# Engineering a nanobody against D,D-heptose 1,7-bisphosphate phosphatase

Target, D,D-heptose 1,7-bisphosphate phosphatase from Oceanospirillales: MPSAQKLVILDRDGVINQDSDAYVKSLDEWIPYTSSIHAIARLSKAGFTVAVATNQSGISRGYYAIATLEAMHSRLHQLVSQAGGKIAYVAVCPHGPDDNCECRKPKPGLLDEIRHALQLETLEGSWMVGDSLRDLEAGESRGCQPILVRTGKGRLTEAQGKGLENVRVFENLQAFTDWLLSK

Starting nanobody (VHH): QVQLVESGGGVVQAGGSLRLSCAASGSTFRNSVLAWYRQAPGNVRRLVAAIPPDGGGANYEDSVRGRFTISRDNAENTVSLQMNSLKPEDTAIYYCNVQTFSRSGPSFWQSWGQGTQVTVSS

The predicted pose of the binder on its target:
Amino acid sequence: MPSAQKLVILDRDGVINQDSDAYVKSLDEWIPYTSSIHAIARLSKAGFTVAVATNQSGISRGYYAIATLEAMHSRLHQLVSQAGGKIAYVAVCPHGPDDNCECRKPKPGLLDEIRHALQLETLEGSWMVGDSLRDLEAGESRGCQPILVRTGKGRLTEAQGKGLENVRVFENLQAFTDWLLSK
Amino acid sequence: QVQLVESGGGVVQAGGSLRLSCAASGSTFRNSVLAWYRQAPGNVRRLVAAIPPDGGGANYEDSVRGRFTISRDNAENTVSLQMNSLKPEDTAIYYCNVQTFSRSGPSFWQSWGQGTQVTVSS
């Protein structure tokens, strides 16, 4: 049974794969960080459950189809599996900022979906890894320990400084994994 | 469950026009992104045009911008693609696509039509 203390929830863009100001709209544009794939595998091998929570407003904007997103996530699962790891769940919000949904981060709906899928009573004590403030706020609203990585938008987020008083910051997912597994 | 039926395909000379239509049954297009995709022989299915549910601007593949116009009629549950100034490279099977979203959560669904052939002769 997974437990919240052994759960790591990841943002996708800017944490697992290169971010894009023009959206990641096709499998060709989806470029994973090799170090992040290996970090996920290391977390899995150490007994952590890894899940993904991603805002994908390109769906509601019509920039790409659900099938395109599914192809990206199939490749992600394949790469992680080839490295000896597993992603237990991928939660996707297809809405834009004006759609008044409950799932787009910083709202916690994707985290609630992950909790239900993993059959957990709480996310308290889990880890939320992101490159933007909205990731950290979503996690904090459910008792996750916030982690900022400097990949993607992370350096901009760190430079803005707001809301980061007790947030640990790492260069990338691999550096966080090194730290977490050394404790 | 949405069933989609495309119509309006056919053979046309370069420079001509066609209008594709796609009608839905089973549910409304509310909260749906409506799109046309096409698949040329030997290629993957690719986005041609999409129109969001709430009056956001339509999005077009670069090669069709200015020539094609996507429109939706929510009262009739139809989406249309007006194709002007057609070129031989527009020859493909054209597919209607509907992506429907849950109002409150992250769930979404999609449906595809059977496709309609468009052939543009020189």

The target site comprised helical residues Ile59 to Arg61, Ile66, Ala67 and Glu70, with a loop between them; strand residue Val92; loop residues from Pro94 to Cys103; and helical Leu110 and Glu113. Numbering is sequential along each chain and follows no antibody scheme.

None of these nanobodies was made or assayed, and all structures and outcomes were computed. Each variant was compared with the parent, the best design up to that point.

## CDR3 and its neighbouring loops

Variant 1 carried p.Ser102Leu in CDR3. The starting nanobody could not be placed reliably on the target, so none of its residues had assignable contacts. The variant was a poorer predicted binder, with no structural explanation available.

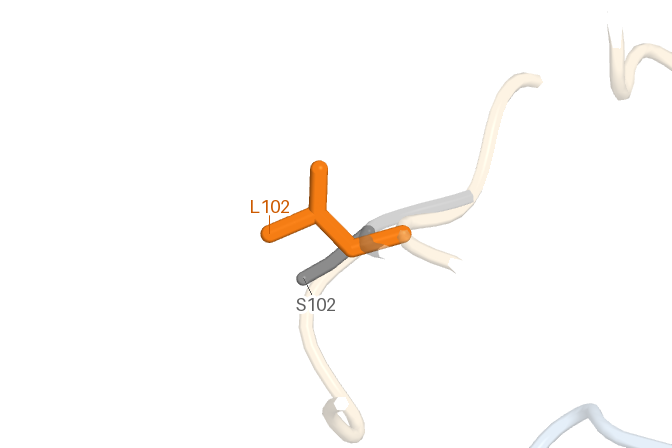
The p.Ser102Leu mutation, with the old side chain gray and the new one orange; target residues, blue in close-ups, are too distant to appear here. Here and below, any dashes link polar atoms that lie close in one sampled model; the text follows the consensus of the predictions, so the two can differ.

Variant 2, p.Ala50Met/p.Gly105Asp, enlarged a CDR2 side chain and replaced a flexible CDR3 glycine with an acid. The pair was predicted to impair binding, and the binding mode stayed uncertain.

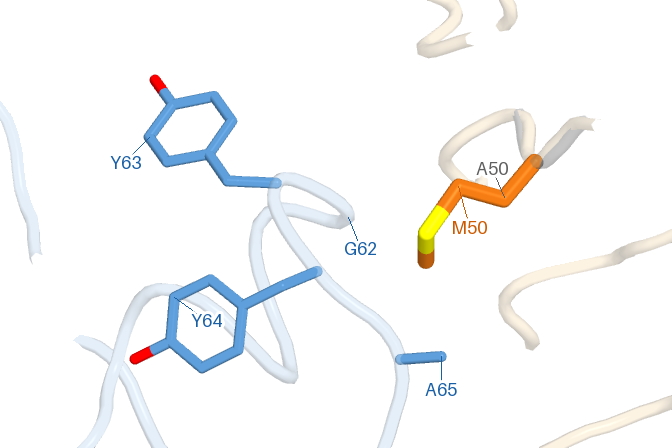
The p.Ala50Met mutation near target Gly62 to Ala65, with the old binder laid onto the new pose.

Variant 3, p.Gln99Glu, exchanged a neutral CDR3 amide for a similarly sized carboxylate. The result was a predicted loss, again without dependable contacts to account for it.

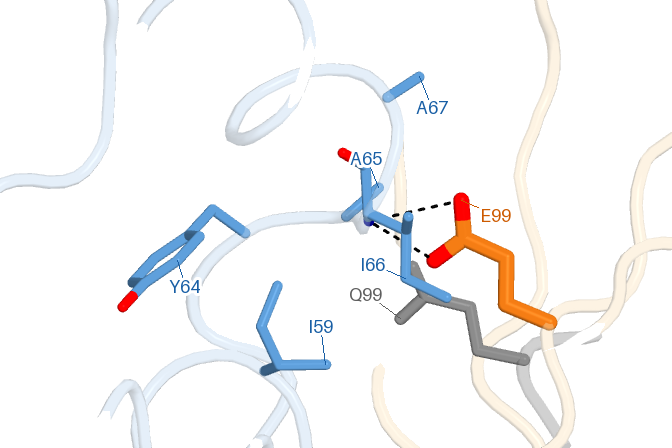
The p.Gln99Glu mutation beside target Ile59 and Tyr64 to Ala67.

Variant 4 altered CDR1 and CDR3 with p.Val33Phe/p.Phe101Ile/p.Ser104Arg/p.Gln110Met. This combination was predicted to be damaging. Its placement also remained unresolved, and the starting sequence was still the parent.

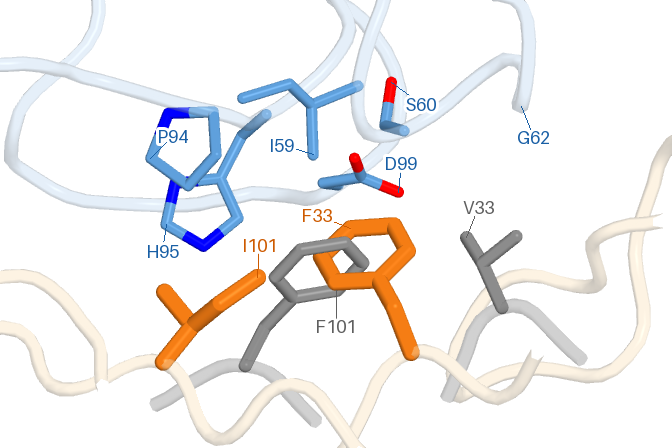
The p.Val33Phe/p.Phe101Ile mutations with target Ile59, Ser60, Gly62, Pro94 and His95.

Variant 5, p.Phe108Met, replaced a rigid aromatic ring in CDR3 with a flexible thioether. It was a far better predicted binder and became the parent. The nanobody now adopted a defined pose, with Met108 resting against target Ile66, Val92 and Pro94. Methionine probably conformed to this hydrophobic patch in a way that the broader ring could not.

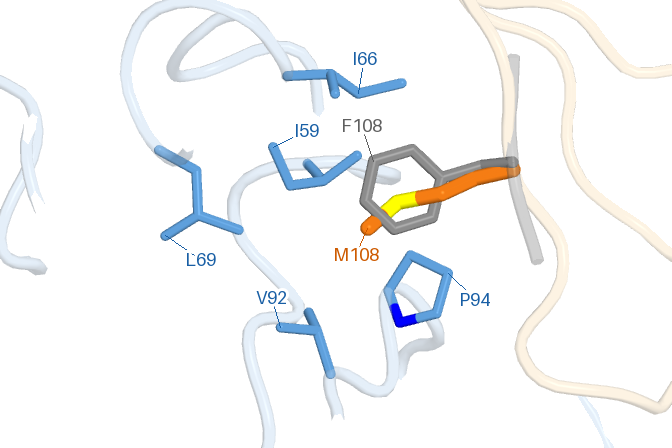
The p.Phe108Met mutation among target Ile59, Ile66, Leu69, Val92 and Pro94.

## The surface around target Pro94 and Glu102

Variant 6 carried p.Ala50Leu/p.Ser104Asn. Binder Ala50 had lain against target Gly62, while Ser104 contacted target Glu102 and formed a main-chain hydrogen bond with it. A large predicted loss followed, and the pose became uncertain. Leucine may have been too bulky for the close approach to the glycine, although neither mutation was examined alone.

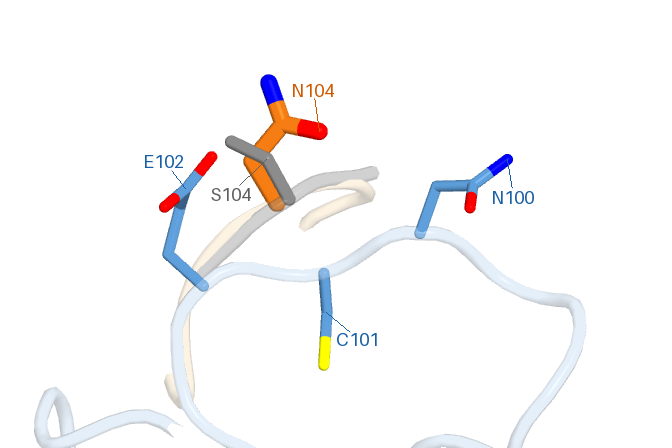
The p.Ser104Asn mutation beside target Asn100, Cys101 and Glu102.

Variant 7 was p.Pro52Leu/p.Ser102Thr/p.Ser104Glu/p.Gln110Met. In the parent, Pro52 grazed target Ser60, and the backbones of Ser102 and Ser104 hydrogen-bonded to target His95 and Glu102, respectively. Binder Gln110 lay over target Ile66 and Ala67, bonding to the Ala67 backbone and to Glu70. The set was predicted to impair binding severely and left no reliable pose. Placing an acid beside target Glu102 or removing the glutamine's hydrogen bonds could have contributed.

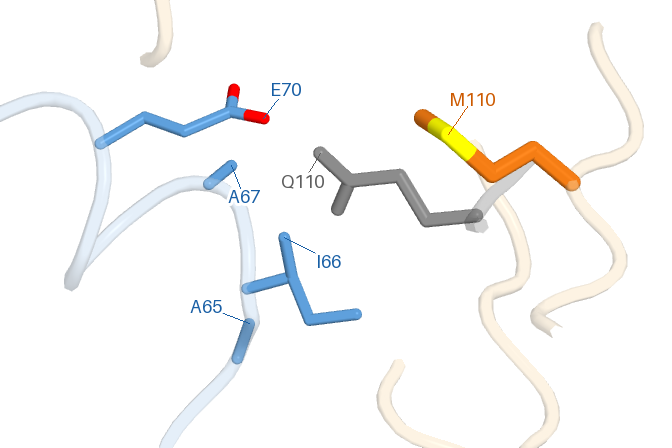
The p.Gln110Met mutation with target Ala65, Ile66, Ala67 and Glu70.

Variant 8, p.Pro106Ser, changed a CDR3 proline that rested on target Cys103. The mutation was predicted to be advantageous and was carried forward. Ser106 kept that contact and added a hydrogen bond to target Glu113. Proline has no donor to offer a carboxylate, so the new bond plausibly explained the gain.

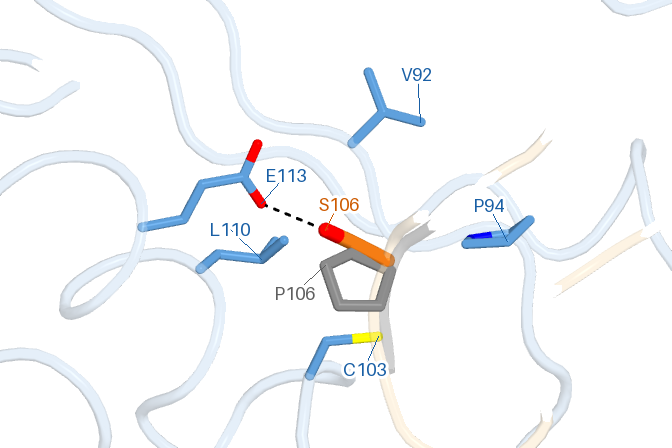
The p.Pro106Ser mutation near target Cys103, Leu110 and Glu113.

Variant 9, p.Met108Ser, shortened the side chain that covered target Ile66, Val92 and Pro94. It was a far poorer predicted binder. Ser108 only brushed target Ile66, and its neighbours rearranged: binder Phe101 traded target Ser60 for Ile66, and binder Gln99 lost its bond to the target Tyr64 backbone. Binder Arg103 bonded to the backbones of target Asn100 and Glu102, replacing Ser104 at the latter. These new contacts apparently could not compensate for the lost hydrophobic packing.

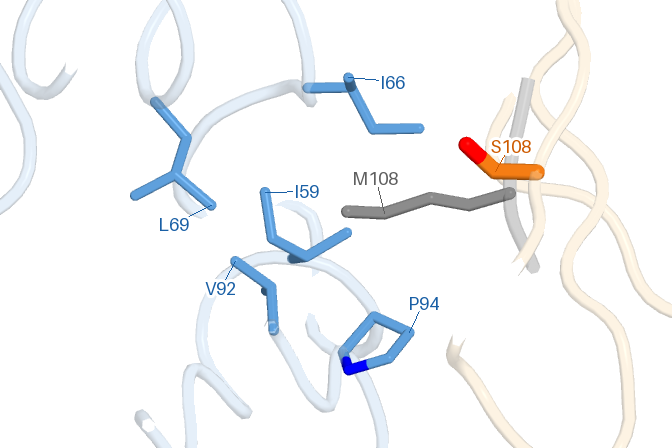
The p.Met108Ser mutation facing target Ile59, Ile66, Val92 and Pro94.

## Contacts near target Ser60 and His95

Variant 10, p.Pro52Asn, replaced a CDR2 residue in marginal contact with target Ser60 and Arg61. It was predicted to impair binding. Asn52 touched the same residues just as lightly, so the contacts did not explain the result; proline may have helped to hold the loop's shape.

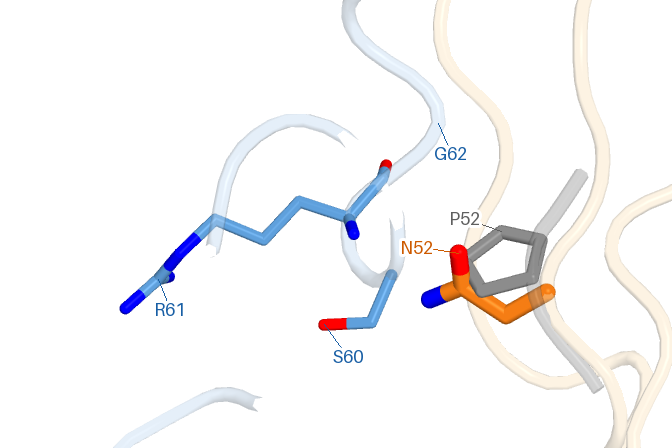
The p.Pro52Asn mutation beside target Ser60, Arg61 and Gly62.

Variant 11 combined p.Pro52Ser/p.Asn59Asp/p.Ser102Leu/p.Arg103Gln. Besides the same proline, it replaced binder Asn59, which contacted target Tyr63 and bonded to the Arg61 backbone. Binder Ser102 had bonded through its backbone to target His95, and Arg103 had skimmed target His95, Asp99 and Cys101. The predicted loss was large. No dependable pose remained, and no single mutation could be blamed.

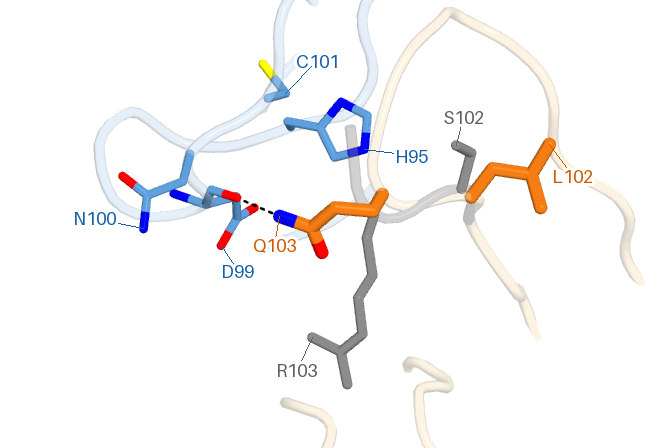
The p.Ser102Leu/p.Arg103Gln mutations with target His95 and Asp99 to Cys101.

Variant 12 carried p.Val33Leu/p.Ala50Gln/p.Arg103Tyr/p.Ser104Glu. Binder Val33 and Ala50 had sat against target Ser60 and Gly62, respectively, while Arg103 made its light loop contacts and Ser104 bonded to the target Glu102 backbone. The mutations were predicted to be highly damaging, and the nanobody could no longer be placed with confidence. Crowding at target Gly62 and repulsion from Glu102 were again possible causes.

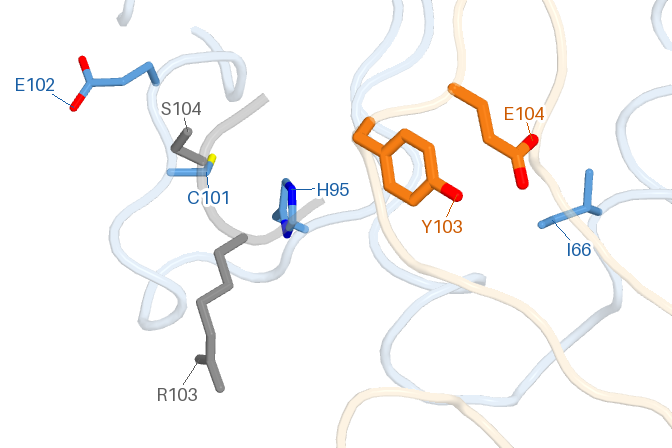
The p.Arg103Tyr/p.Ser104Glu mutations near target His95, Cys101 and Glu102, with the variant laid onto the parent's pose.

Variant 13, p.Phe101Ala, removed a ring that lay across target Ser60, Pro94 and His95. The mutation was predicted to be tolerated, with essentially no change in binding, and the parent was retained. Ala101 still contacted target Pro94, and binder Gln99 gained a hydrogen bond to the target Ile59 backbone. Either that bond offset the lost packing, or the ring contributed less than its contacts suggested.

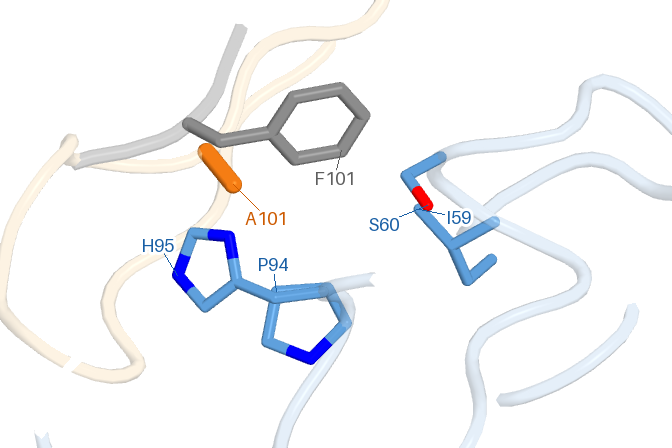
The p.Phe101Ala mutation among target Ile59, Ser60, Pro94 and His95.

Variant 14 was p.Asn59Lys/p.Ser102Arg/p.Arg103His/p.Gly105Asp. Binder Asn59 had engaged target Arg61 and Tyr63; the backbones of binder Ser102 and Gly105 had bonded to target His95, which Arg103 grazed. This was a much poorer predicted binder, without a settled pose. Glycine permits backbone angles that other residues disfavor, so its replacement may have distorted CDR3, though its effect was not isolated.

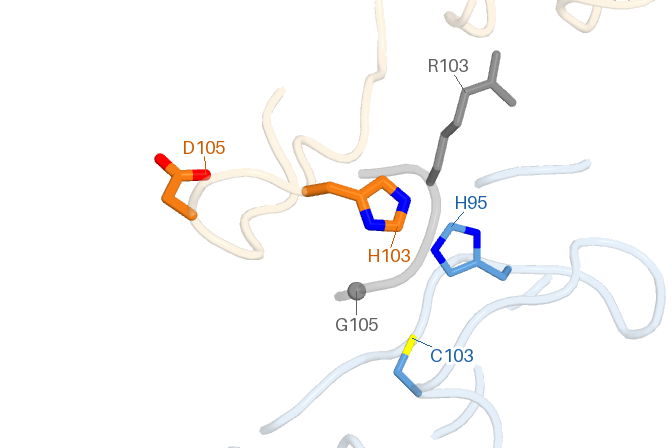
The p.Arg103His/p.Gly105Asp mutations near target His95 and Cys103, with the variant laid onto the parent's pose.

## The base and tip of CDR3

Variant 15 combined p.Ala58Thr/p.Gln99Asn/p.Thr100Ser/p.Gln110Asp. Binder Ala58 and Thr100 had no persistent target contacts. Binder Gln99 lay against target Ala65 and Ile66 and bonded to the Tyr64 and Ile66 backbones, while binder Gln110 covered target Ile66 and Ala67 and bonded to the latter's backbone. Together the mutations were predicted to improve binding, and the variant became the parent.

Asn99 kept the packing and the bond to target Ile66, Ser100 grazed that residue, and Thr58 still had no steady partner. Asp110 contacted target Ile66 but lay near the similarly charged Glu70, and binder Leu47 lost contact with target Tyr63. These changes did not explain the gain, which could be credited only to the whole set.

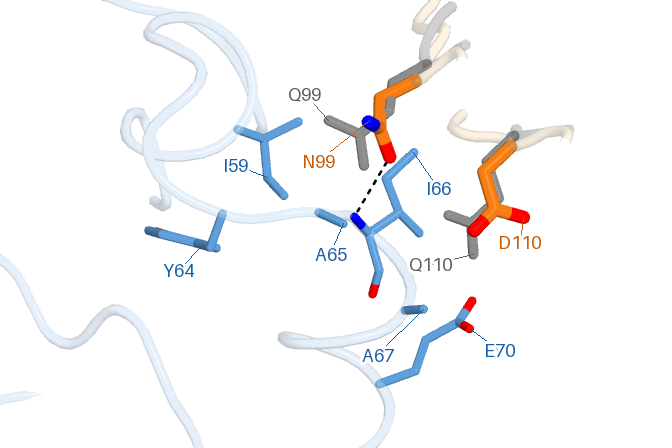
The p.Gln99Asn/p.Gln110Asp mutations with target Tyr64 to Ala67 and Glu70.

Variant 16, p.Ser104Thr/p.Ser107Thr, added a methyl group to each of two serines. Ser104 had bonded to the target Glu102 backbone, whereas Ser107 made no lasting target contact. The pair gave a predicted gain and was kept. Thr104 preserved the main-chain bond and also nestled against the glutamate, while Thr107 remained unengaged. The added packing, or stiffening of the loop by β-branched residues, may have been responsible.

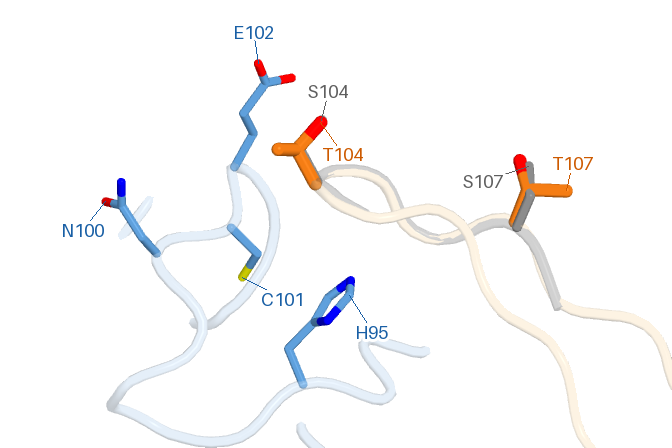
The p.Ser104Thr/p.Ser107Thr mutations with target His95 and Asn100 to Glu102.

Variant 17, p.Ser100Tyr, enlarged a binder residue that had only brushed target Ile66. It was a poorer predicted binder and was not retained. Tyr100 made equally slight contact, although binder Asp110 gained a bond to the target Ala67 backbone. The contacts offered no clear cause; the ring may have disturbed the base of CDR3.

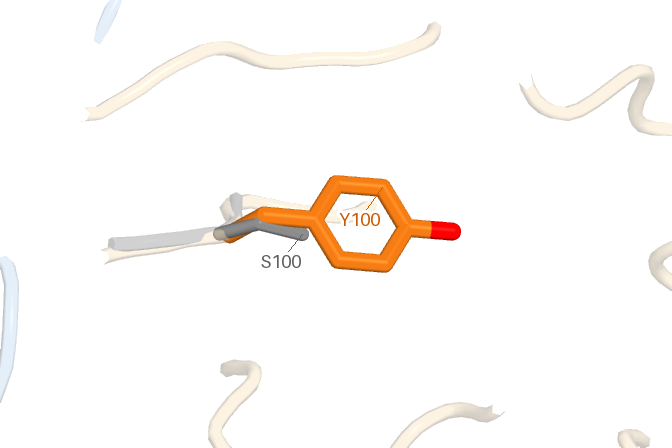
The p.Ser100Tyr mutation, with no target residue near enough to be drawn.

## The whole interface

Variant 16 was the best design overall, with this sequence: QVQLVESGGGVVQAGGSLRLSCAASGSTFRNSVLAWYRQAPGNVRRLVAAIPPDGGGTNYEDSVRGRFTISRDNAENTVSLQMNSLKPEDTAIYYCNVNSFSRTGSTMWDSWGQGTQVTVSS

It carried p.Ala58Thr/p.Gln99Asn/p.Thr100Ser/p.Ser104Thr/p.Pro106Ser/p.Ser107Thr/p.Phe108Met/p.Gln110Asp. It was a far better predicted binder than the starting nanobody, and its interface was modelled with confidence.

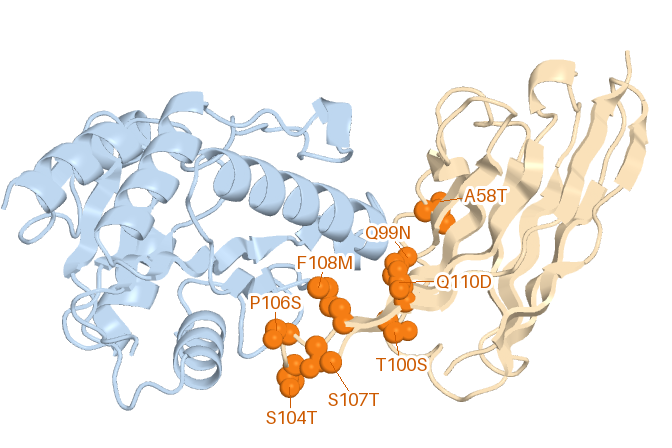
The final complex, with the target pale blue, the binder pale orange and side chains that differ from the start as orange spheres.

Above all, the predictions favored a flexible hydrophobic side chain at binder position 108, where methionine met target Ile59, Ile66, Val92 and Pro94 and far outperformed phenylalanine and serine. They also favored a small hydrogen-bond donor at 106, facing target Glu113. The backbone of binder Ser102, Thr104 and Gly105 engaged target His95 and Glu102, while binder Tyr37, Asn99, Asp110 and Trp112 covered target Ala65 to Ala67. Binder Val33, Ala50 and Asn59 lay along target Ser60, Gly62 and Tyr63, and position 101 accepted either phenylalanine or alanine.

The predictions disfavored asparagine in place of binder Pro52, and tyrosine at 100. Glutamate at 99 and leucine at 102 also fared poorly in the starting sequence. Larger residues at 50, glutamate at 104 and aspartate at 105 appeared only in unfavorable combinations, so the case for avoiding them was less certain.